The site on this DUF2513 domain-containing protein from Tissierella carlieri poses a mixed chemical problem. Its helices and loops display hydrophobic side chains among serines, amides and charged groups, so a binder has to cover the greasy surface while accommodating the polar atoms beside it.

The target sequence is: MKLNYDCIRDLLLFIEGKLQYGFYIDVDSIQIKNYSQQEILYSADKLYEAGYISADKRIAIGGKGIPQINIKSITWDGHQFLDNVRDNKVWENTKSILSNFSSVSIGIVNNVATQIISSVIETQLGLK

The starting design, a 63-residue minibinder, is: QSLEEELEDLEEAIEERAENGGDEFNIDIMRGLAFELGKLIAEGEGEEDAEQLAAVIRSPLSQ

Predicted structure:
Amino acid sequence: MKLNYDCIRDLLLFIEGKLQYGFYIDVDSIQIKNYSQQEILYSADKLYEAGYISADKRIAIGGKGIPQINIKSITWDGHQFLDNVRDNKVWENTKSILSNFSSVSIGIVNNVATQIISSVIETQLGLK
Amino acid sequence: QSLEEELEDLEEAIEERAENGGDEFNIDIMRGLAFELGKLIAEGEGEEDAEQLAAVIRSPLSQ
């Protein structure tokens, strides 16, 4: 299944806005306009594998390998990633650079976003 | 060919593009990504991510 980068970013924004101390978010209850439940679940699973969210992940007997995910927190790495991609100009440039690839890891997406931010900062400081 | 040799080829291609009027913003991005690729290679883990990153750098240089 192809990773939807916009769904990744929008899912993290949703979690940031909804997550409350002492509560979990059931991924199956998440509704974000324009994304299917499969896209949301796949994005949550990849964020978990990348270490960007902390969650309880279970595969029920007879569940056909489809996980249930209860999100507990955004990790420190997840917050850093979200802060990198939050700005729309950074995000659009990141996707433009990655436009010729069907899928790369979230870590590569973060690397690209980080370099875009670094280039902007260097220009503002007059280092270029 | 090894990732180390590929990194050297990529670094050379980036600087050649810069000398031939490549977009300064894109060149800065590719230089930064090449630096990160060097770190992944030196760590010796995450070879799949290193291969993906090399491909990301190479794609615009092949045009």

All structures and binding effects described here come from a predictive model, with no experiment behind them. Each candidate carries a mutation in the binder and is compared with the parent, the best design up to that point.

The first candidate is D49->Y, in binder helix 3, where the aspartate hydrogen-bonds to target S105. It is disfavored by the calculation. The tyrosine lies against target G107 and I108 and hydrogen-bonds to N111 and the G107 backbone, while binder F25 reaches target N93. However, the S105 bond disappears and binder Q52 leaves target V104, which suggests that the new contacts do not repay the lost grip on this loop.

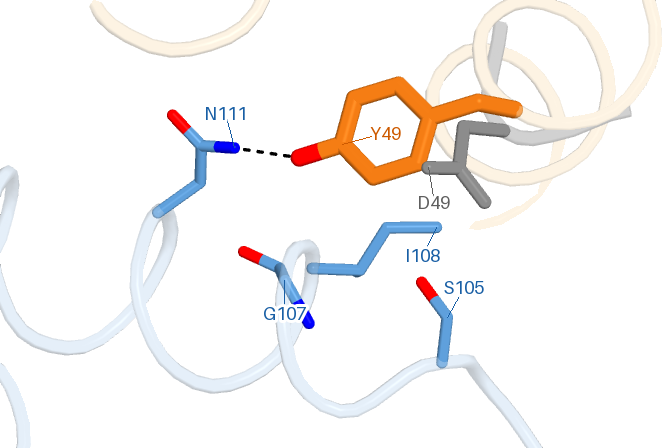
D49->Y near target S105, G107, I108 and N111, with the old side chain gray, the new one orange and target residues blue. Only one of the repeated predictions is pictured each time, with dashes for its possible hydrogen bonds; the text follows the consensus of the predictions, so the two can differ.

L33->G removes a helix 2 side chain that rests on target N111, V112 and Q115. The candidate comes out far behind in the prediction, with no reliable docking. Glycine probably leaves a cavity, and it also tends to destabilize helices.

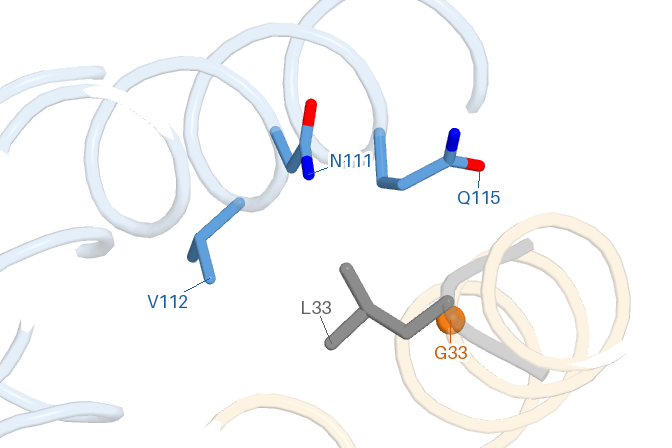
L33->G with target N111, V112 and Q115.

One residue earlier, G32->N adds a side chain where the glycine only grazes target Q115. This is computed to be strongly unfavorable. The asparagine meets Q115 and hydrogen-bonds to its backbone, but binder L33 loses target N111 and binder L53 loses target I108. The added bulk may wedge the partners apart.

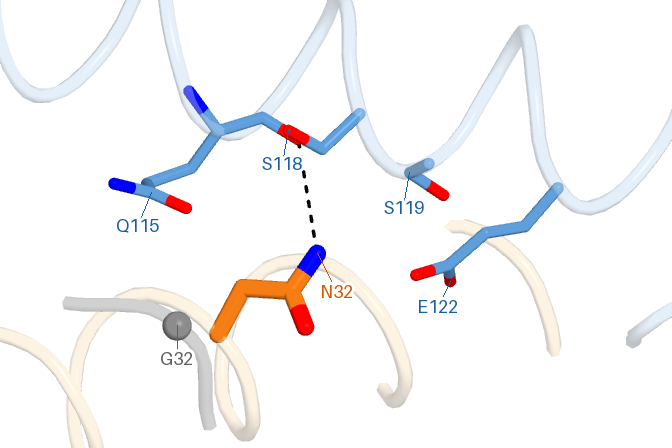
G32->N with target Q115, S118, S119 and E122.

I29->K replaces a helix 2 isoleucine nestled against target I97, Q115 and I116. The calculation strongly disfavors it and cannot place the binder with confidence. Burying a charge beside two target isoleucines is likely to be costly.

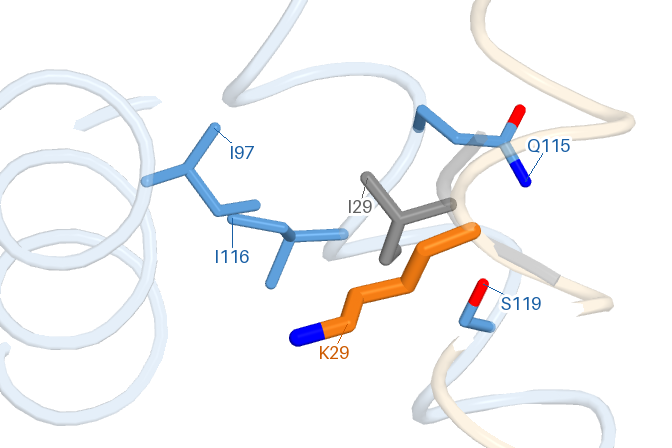
I29->K with target I97, Q115, I116 and S119.

I29->T puts a smaller, polar, branched residue at the same contact with I97, Q115 and I116. It comes out behind in the prediction. Threonine keeps Q115 and hydrogen-bonds to target S119, which binder D28 now also leans on, but it loses both isoleucines. Hydrophobic contact seems worth more here than added hydrogen bonds.

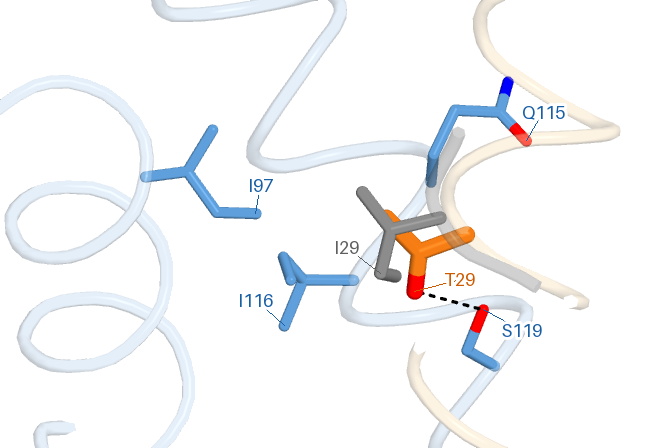
I29->T with target I97, Q115, I116 and S119.

In helix 3, Q52->H changes a glutamine that sits on target V104 and hydrogen-bonds to the S105 backbone. The calculation disfavors this by a wide margin. Histidine touches target I108 instead, and its ring apparently cannot reproduce the amide's fit to the loop.

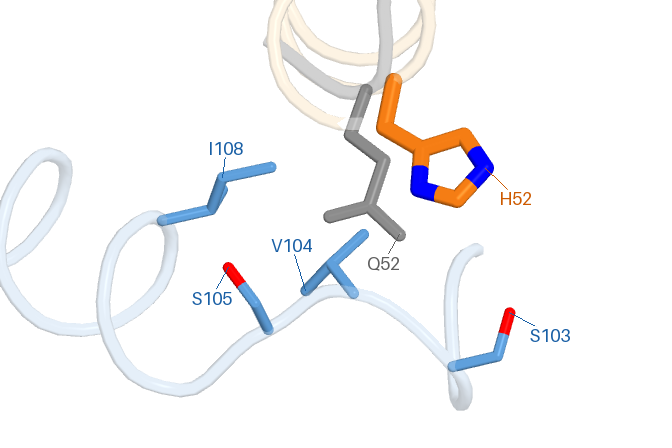
Q52->H with target S103, V104, S105 and I108.

L33->A trims the leucine facing target N111, V112 and Q115 to a methyl group. It is computed to be much less favorable, and the binding mode becomes uncertain. Because alanine suits helices, missing side-chain volume is a likelier explanation than backbone flexibility alone.

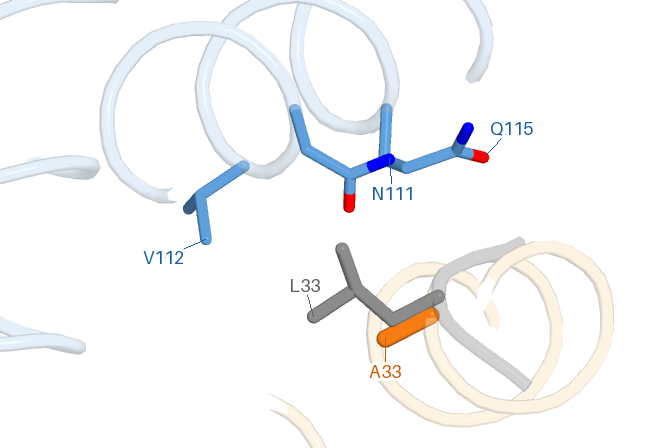
L33->A with target N111, V112 and Q115.

L53->M alters the helix 3 residue that covers target I108. The prediction puts it about level with the parent, which is retained. Methionine keeps I108 and reaches N111, and binder S59 gains a hydrogen bond to target N100. A flexible hydrophobic substitute seems tolerated, although the extra contacts bring no evident gain.

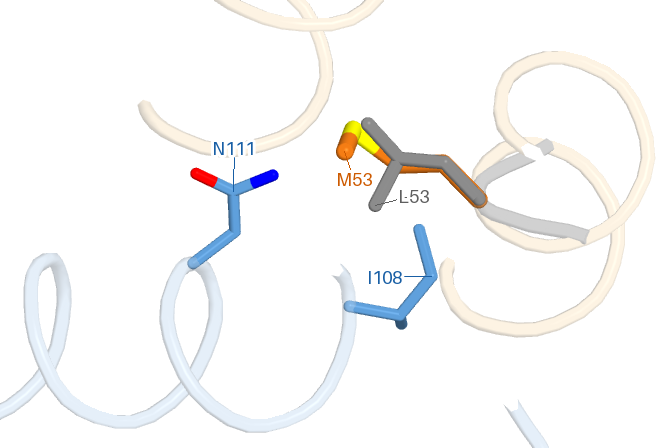
L53->M with target I108 and N111.

L33->F offers target N111, V112 and Q115 an aromatic ring in place of leucine. It falls far behind in the prediction and yields no trustworthy complex. Hydrophobicity alone appears insufficient, perhaps because the ring is too large or too flat.

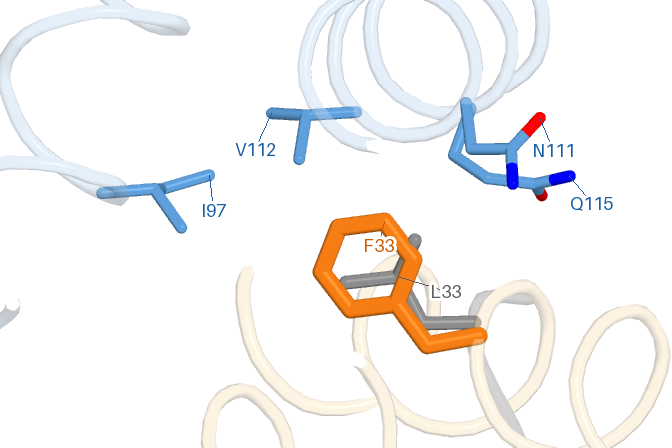
L33->F with target I97, N111, V112 and Q115.

L33->Y presents a ring with a hydroxyl to the same three leucine partners. This is heavily disfavored by the calculation, again without a dependable placement. The hydroxyl could in principle pair with a target amide, but tyrosine presumably shares phenylalanine's shape problem.

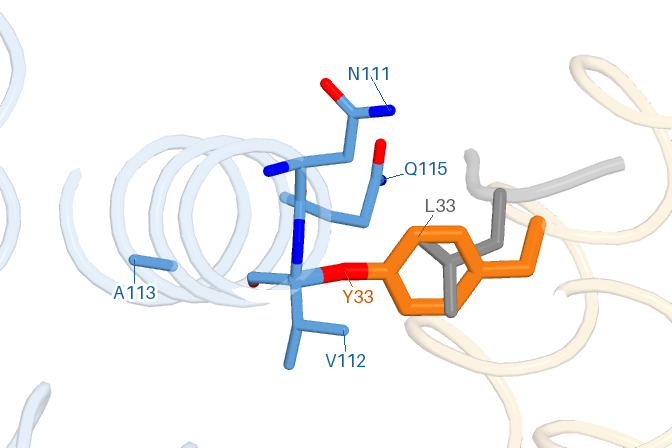
L33->Y with target N111, V112, A113 and Q115.

Q52->K exchanges the amide at target V104 and the S105 backbone for a flexible cation. It is computed to be very unfavorable, and the binder's position is unresolved. Together with histidine, this suggests that the loop needs glutamine's particular reach and hydrogen-bonding geometry.

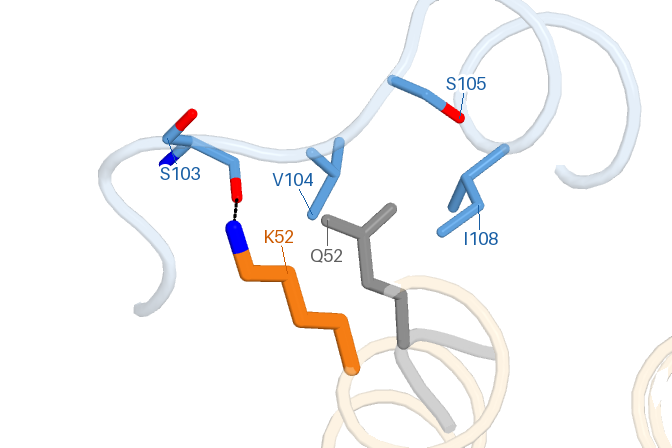
Q52->K with target S103, V104, S105 and I108.

I29->D puts a carboxylate where isoleucine meets target I97, Q115 and I116. The candidate trails far behind in the prediction, with no convincing docked arrangement. Either charge fares worse than neutral threonine, as expected of a position that needs to be nonpolar.

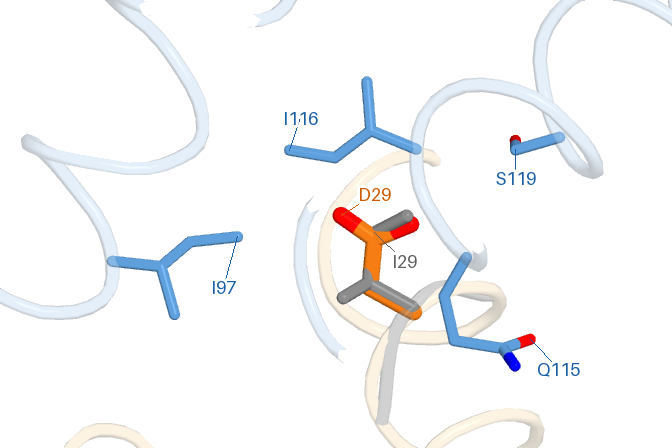
I29->D, overlaid on the parent's pose, with target I97, Q115, I116 and S119.

V56->L lengthens a helix 3 side chain seated against target L98 and F101. The calculation strongly disfavors it and settles on no reliable complex. Both residues are hydrophobic, so the likely cause is a tight space that cannot take leucine's extra carbon and different branching.

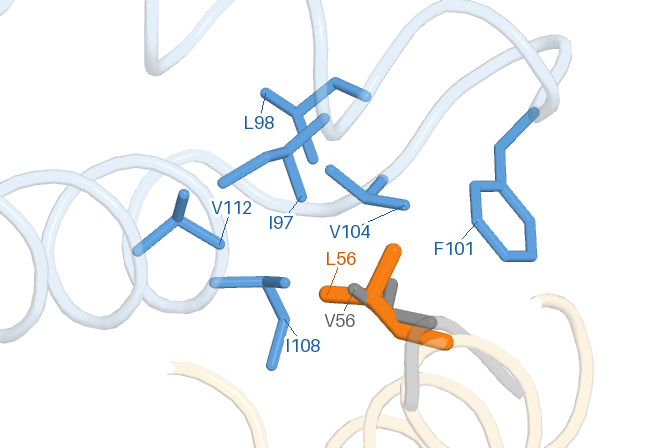
V56->L with target I97, L98, F101, V104, I108 and V112.

E36->D shortens a helix 2 glutamate that makes only marginal contact with target Q115. It is favored by the calculation and becomes the parent. Aspartate hydrogen-bonds to Q115. With the charge unchanged, the gain plausibly comes from a shorter, less mobile side chain holding its carboxylate at the right distance.

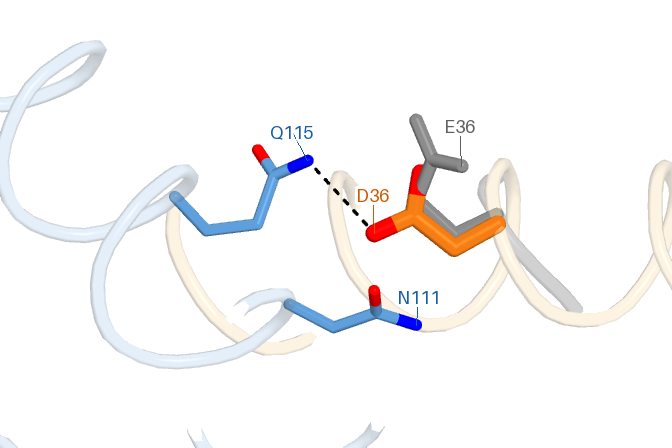
E36->D with target N111 and Q115.

D28->R reverses a charge in helix 2. In the current parent, the aspartate lies close to target E122, another acid. The candidate comes out ahead in the prediction and takes over as parent, retaining D36. Arginine lies along target S119 and E122, forms a salt bridge with E122, and hydrogen-bonds to T123 and the L127 backbone. Nearby, binder F25 trades target I116 for V120 and a backbone hydrogen bond to S119, and binder I29 gains contact with S119. Turning repulsion into attraction probably helps, as may arginine's reach.

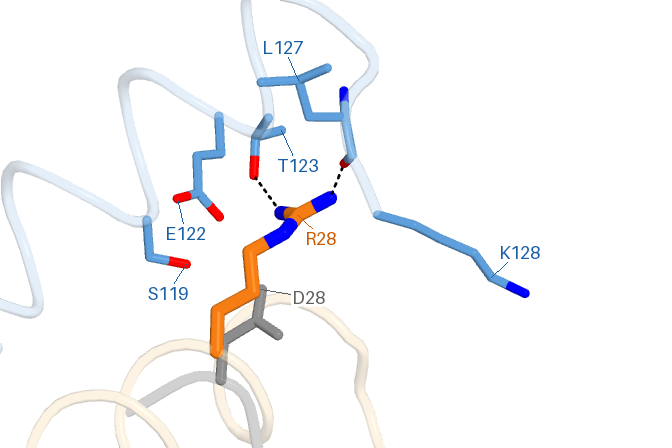
D28->R with target S119, E122, T123, L127 and K128.

L33->E places an acid at the leucine contact with target N111, V112 and Q115. It is computed to be far less favorable than the parent and gives no credible docking. Despite the neighboring amides, a carboxylate probably pays too much to shed its water against V112.

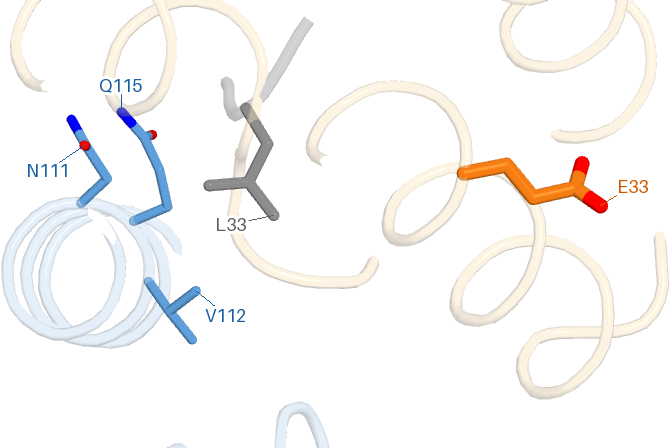
L33->E, overlaid on the parent's pose, with target N111, V112 and Q115.

The best design overall carries E36->D + D28->R. It comes out far ahead of the start in the prediction and has a confidently modelled interface, in which binder D36 hydrogen-bonds to both target N111 and Q115.

Its sequence is: QSLEEELEDLEEAIEERAENGGDEFNIRIMRGLAFDLGKLIAEGEGEEDAEQLAAVIRSPLSQ

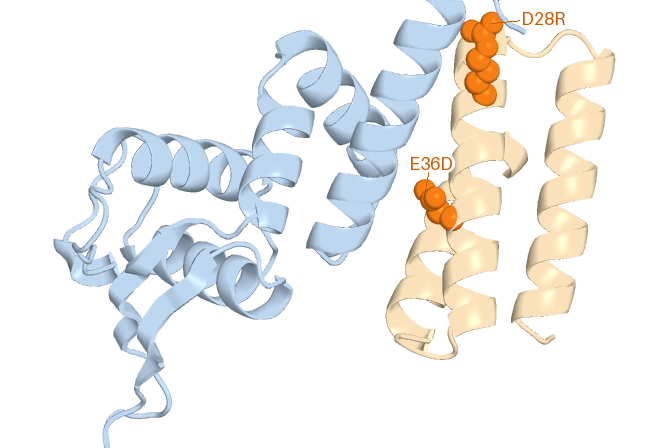
The final complex, with the target pale blue, the binder pale orange and the side chains that differ from the start as orange spheres.

For this target, the predictions favor a closely fitted aliphatic core: binder I29 against target I97 and I116, L33 against V112, and V56 against L98 and F101. Binder position 53 needs to cover target I108 and accepts leucine or methionine. Binder F25, A55 and S59 add contacts but were not varied. Around the core, the predictions favor well-placed polar groups: binder Q52 and D49 at the target's S105 loop, a short acid at 36 for target N111 and Q115, and arginine at 28 for target E122. They argue against polar or charged residues at 29, smaller, aromatic or acidic ones at 33, added bulk at 32, 49 or 56, and histidine or lysine at 52. New hydrogen bonds are not favored when they cost existing hydrophobic packing.